Nanobody substitutions against a bacterial dehydratase

The target is bacterial 3-hydroxydecanoyl-[acyl-carrier-protein] dehydratase.

Target sequence: MKIKYEDFKKKTTFSKEEMVALTWGHLIKDPPPEGIPALPAPPLLMVDRVLSVEHTGSRGKIIAETDIHLDDWFFQCHFRHDPVKPGCLGVDAIWQLLGLYISLRGGVGSGRALGAKEVDFFGQIRPHNKVVRYEVSIRRYSHLEQQGVSMVLGDGSVFVDGEQVYQINQAKVGSFLNIRYDDYPLKSQHAIGGVMAVNRMEETI

Starting nanobody, numbered sequentially along the chain: QVQLVESGGGLVQAGGSLRLSCAASGSIDSMFYRGWYRQAPGKQRELVAAIFALGITKYADSVKGRFTLSRDNAKNTVYLQMNSLKPEDTAVYYCNVGLEDSYWGQGTQVTVSS

All structures and effects on binding described here are computed rather than measured.

Assuming the binder acquires F32P, L54N and E100Y, the complex is predicted to be far less stable than with the starting design, which remains the reference (the best design so far). There, binder F32 in CDR1 lies against target L114, M151, L153 and K172, and L54 in CDR2 against target R112 and L114. E100 in CDR3 touches target L153 and makes a backbone hydrogen bond to target R140. The mutant cannot be placed reliably, so lost hydrophobic packing is only a plausible cause.

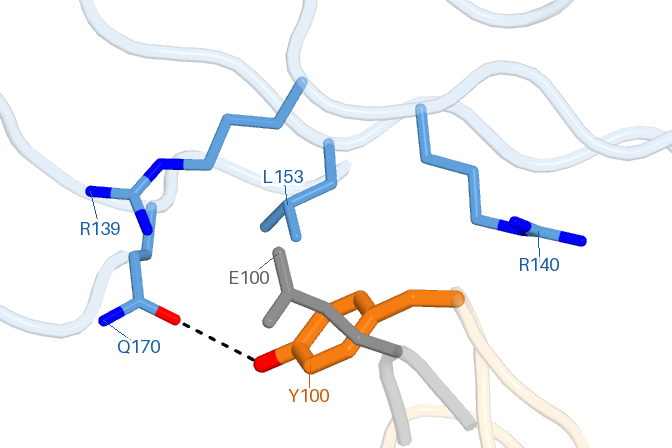
E100Y near target R139, R140, L153 and Q170, with the old side chain gray, the new one orange and target residues blue. In every panel, a dashed line is a polar contact in that particular model; the text goes by what most predictions agree on, which may be fewer bonds.

The predicted effect of Y33V, I56L and K58Y is reduced target engagement. In the reference, binder Y33 rests on target L144 and M151, I56 meets target F176, and K58 hydrogen-bonds to the backbone of target L177. Valine may be too short to replace the ring, but the mutant's position is too uncertain to assign new contacts.

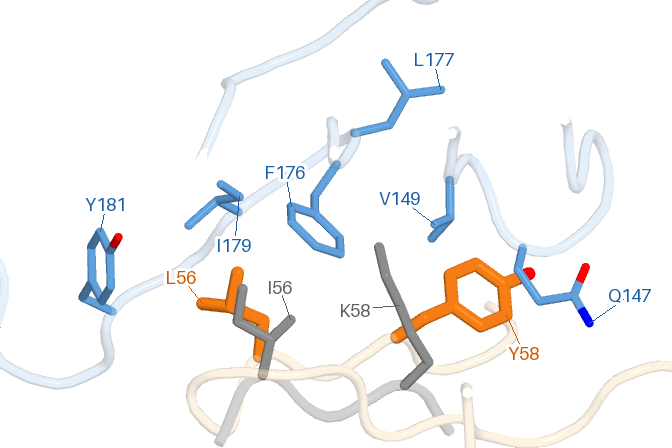
I56L and K58Y with target Q147, V149, F176, L177, I179 and Y181.

For S102D, predicted binding improves relative to the reference. This CDR3 serine has no steady partner, whereas aspartate forms a salt bridge with target R140, and that charge pairing probably explains the gain. Binder F52 also picks up target L144, and K58 engages target Q147. The mutant becomes the reference.

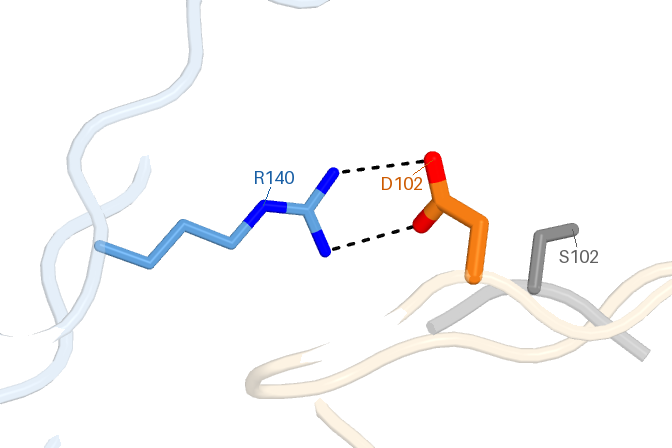
S102D with target R140.

In terms of binding the target, F32N, L54M and E100P are expected to make the binder far inferior to the reference. They replace F32 on target L114 and M151, L54 on target R112 and L114, and E100, which now forms a salt bridge with target R139. No dependable pose emerges, though giving up both a hydrophobic ring and a paired charge could be costly.

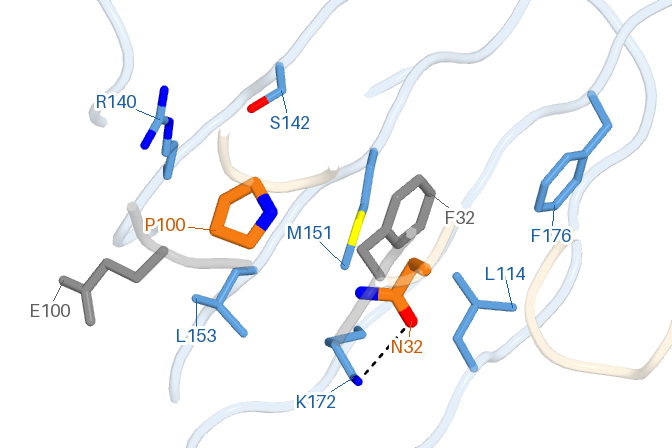
F32N and E100P with target L114, R140, S142, M151, L153, K172 and F176.

With F32M, A50S and A53P, the complex is predicted to be far more stable. Flexible M32 gives up target L114, keeps M151 and reaches R140, L153 and K172. In CDR2, S50 adds a hydroxyl that hydrogen-bonds to target Q147, where alanine had no lasting contact. P53 sits on target L114 as alanine did and may stiffen the loop. Their contributions cannot be separated, and all three enter the reference.

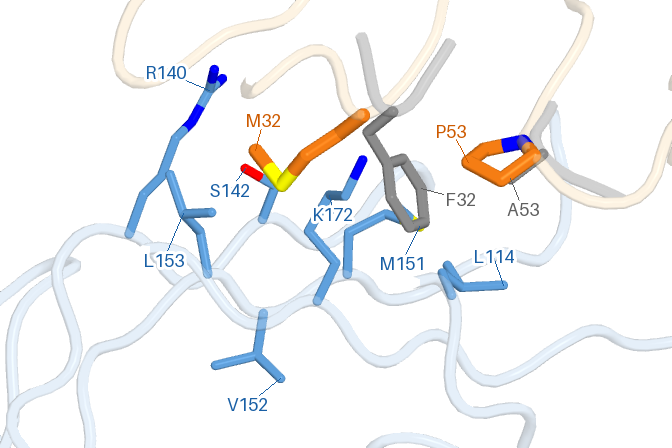
F32M and A53P with target L114, R140, M151, L153 and K172.

Modelled target engagement falls sharply with S30L, S50F and D102Y. Binder L30 loses the serine's hydrogen bond to target Q170, F50 only grazes target Q147, and Y102 leans on target R140 without a salt bridge. Trading polar bonds for bulk appears to suit these sites poorly, despite new contacts from binder D29 and L99 to target K172.

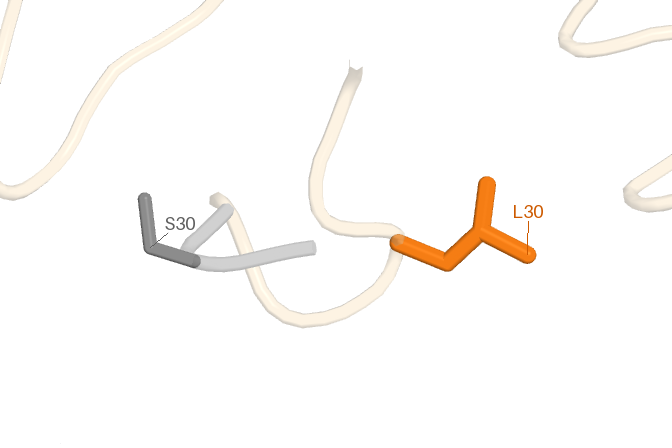
S30L, with the old binder laid onto the new pose and no target residue close enough to draw.

For M31L, predicted binding stays about the same, and the reference is kept. Either CDR1 residue hydrogen-bonds to target K172 through its backbone, which probably explains why the exchange of side chains matters little.

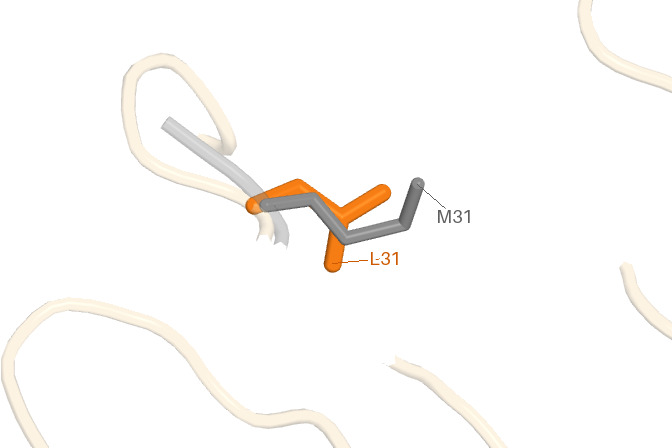
M31L, with no target residue close enough to draw.

Together, I28L, M31I and R34M are expected to make the binder superior to the reference. Binder I31 retains the backbone bond to target K172, positions 28 and 34 have no steady target contact before or after, and M32 loses touch with target L153. The contacts do not explain the gain. All three CDR1 substitutions are carried forward.

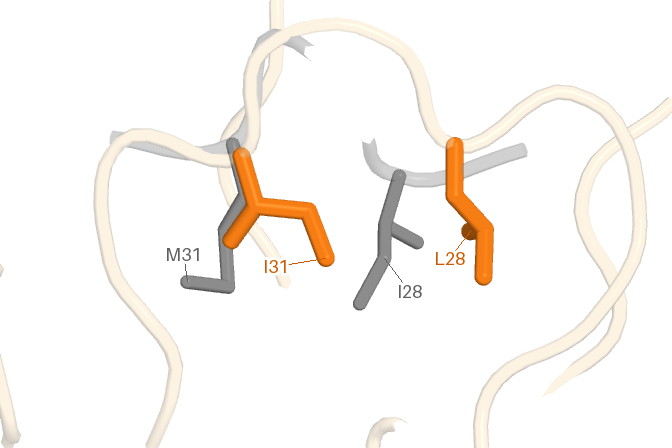
M31I and I28L, with no target residue near enough to show.

Assuming the binder acquires D102N, the modelled complex is less stable. Asparagine is similar in size but neutral, and only brushes target R140 where aspartate formed a salt bridge. Binder M32 and Y33 also lose their contacts with that arginine, although E100 gains a backbone bond to it. This single substitution suggests that the charge matters, and D102 stays.

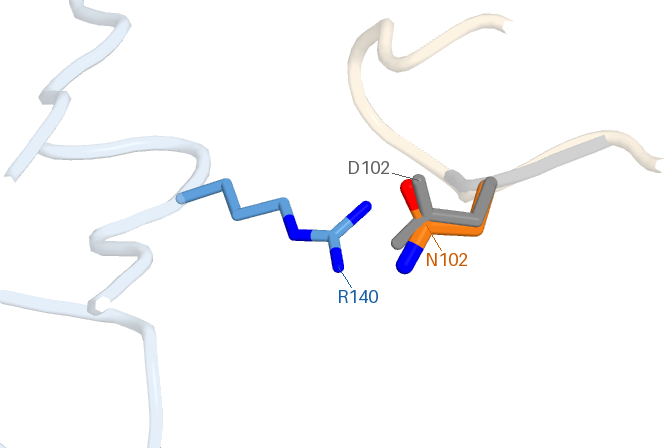
D102N with target R140.

With K58R, predicted target engagement is comparable to the reference. Both long, basic side chains touch target Q147 and hydrogen-bond to the backbone of target L177. Arginine adds a bond to the target Q147 backbone but leaves target V149, while binder L47 loses its backbone bond to target Q146. These changes seem to cancel, and K58 is retained.

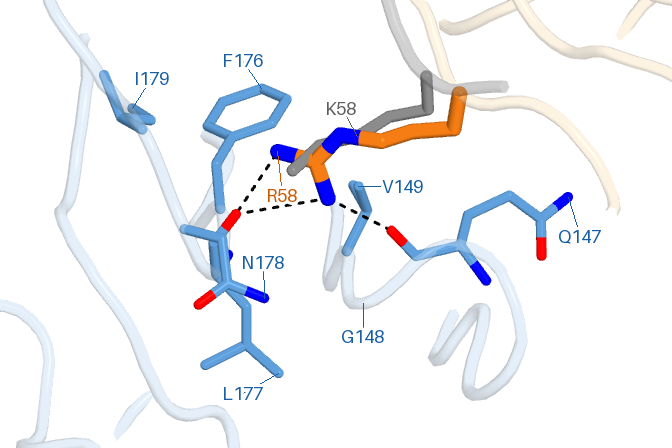
K58R with target Q147, G148, V149, F176, L177, N178 and I179.

For I31W, S50E and E100Y, predicted binding deteriorates greatly. Binder W31 lies against target M151 and K172 in place of the backbone bond, and E50 still hydrogen-bonds to target Q147. Y100 makes a backbone bond to target R140 but forfeits the glutamate's salt bridges to target R59 and R139. The binder shifts, parting D29 from target K117 and breaking the S30 bond to target Q170. Both added bulk and lost charge pairing may contribute.

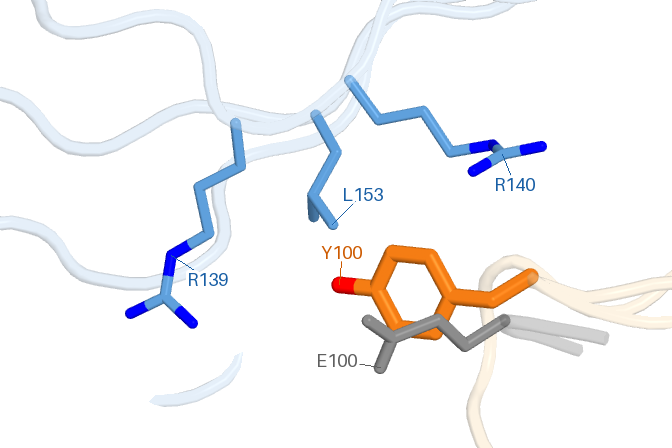
E100Y with target R139, R140 and L153, the old binder laid onto the new pose.

In terms of predicted binding, F52L, I56L and D102E leave the binder far inferior to the reference. The ring of binder F52 spans target L144, Q147, V149, M151 and F176, of which leucine reaches only Q147. L56 still meets target F176. E102 keeps the negative charge yet loses the bridge to target R140, hinting that side-chain length matters too. The lost ring, the lost bridge or both could be responsible.

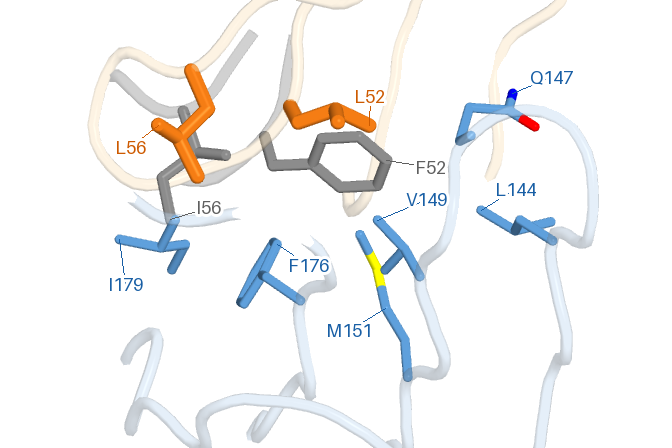
F52L and I56L with target L144, Q147, V149, M151, F176 and I179.

If the binder takes on M32F, K58I and D102S, the complex is predicted to be less stable. Binder F32 touches target L114 instead of R140, I58 cannot donate the side-chain hydrogen bond to the target L177 backbone, and S102 has no steady partner. Binder Y33 and L99 also lose their bonds to target R140, so weakened contact around this arginine is a likely contributor.

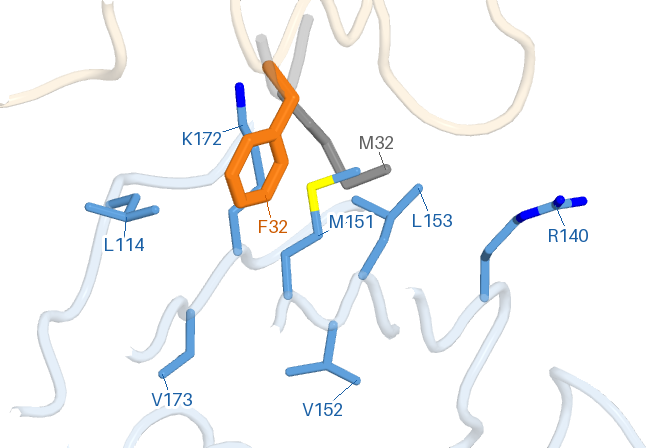
M32F with target L114, R140, M151, V152, L153, K172 and V173.

The computed effect of M32H, F52E and E100Y is greatly reduced target engagement. The substitutions replace the methionine lying on target R140, M151 and K172, put a charge where F52 covered a largely hydrophobic patch, and remove the acid paired with target R59 and R139. Each could hurt, but the mutant has no trustworthy pose from which to read new contacts.

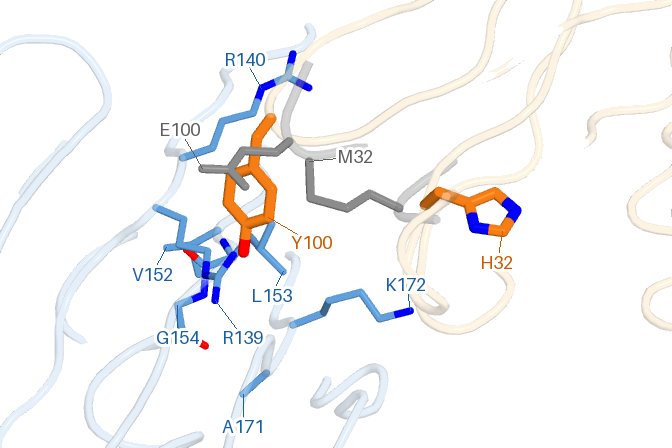
E100Y and M32H with target R139, R140, L153 and K172, the mutant laid onto the earlier design's pose.

For F52Q, P53W and K58T, predicted binding deteriorates sharply relative to the reference. Of the ring's target partners, binder Q52 keeps only F176. W53 stays on target L114 and adds a hydrogen bond to its backbone, while T58 bonds to target N178 instead of L177. The binder moves, and CDR1 loses contacts with target R140, Q170 and K172. The new bonds apparently cannot offset these losses.

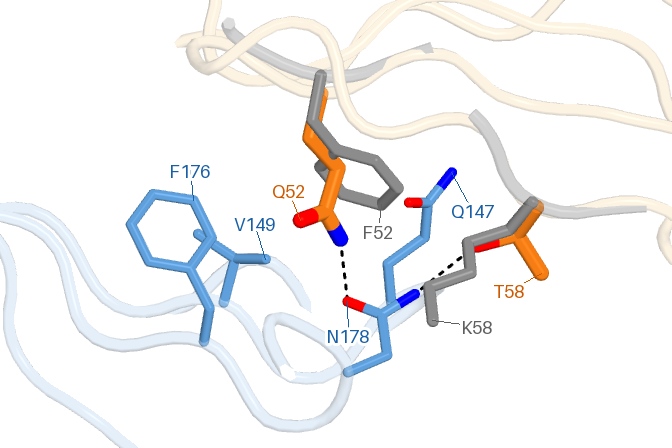
F52Q and K58T with target Q147, V149, F176 and N178, the old binder laid onto the new pose.

The best design overall carries I28L, M31I, F32M, R34M, A50S, A53P and S102D. It is predicted to bind far better than the starting nanobody, and its interface is modelled with confidence.

Final sequence: QVQLVESGGGLVQAGGSLRLSCAASGSLDSIMYMGWYRQAPGKQRELVASIFPLGITKYADSVKGRFTLSRDNAKNTVYLQMNSLKPEDTAVYYCNVGLEDDYWGQGTQVTVSS

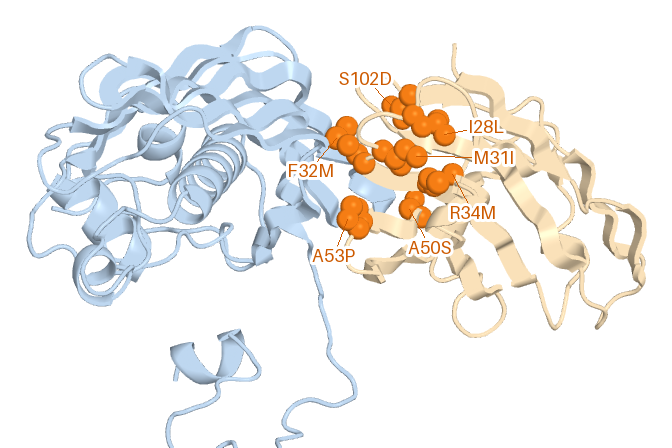
The whole final complex, with the target pale blue, the binder pale orange and side chains that differ from the start as orange spheres.

Against this target, the predictions favor acidic CDR3 residues facing its arginines. The clearest case is aspartate at binder position 102, paired with target R140 and supported by single substitutions. Glutamate at 100 pairs with target R59 and R139. The favored design also spreads an aromatic ring at binder position 52 over target L144, V149, M151 and F176, with further nonpolar packing from binder M32, P53, L54 and I56. Small hydroxyl side chains at binder positions 30 and 50 bond to target Q170 and Q147, respectively. Apart from position 102, these preferences rest on combined substitutions and are less certain individually.

Lysine or arginine at binder position 58 reaches the target L177 backbone, and methionine, leucine or isoleucine at 31 preserves the backbone bond to target K172. Binder D29 on target K117, Y33 and L99 on target R140, and framework Y37 and L47 on target Q147 complete the interface. The predictions disfavor neutralizing binder D102, as well as combinations that lengthen it, replace E100, remove the F52 ring or put larger side chains at 30 and 50.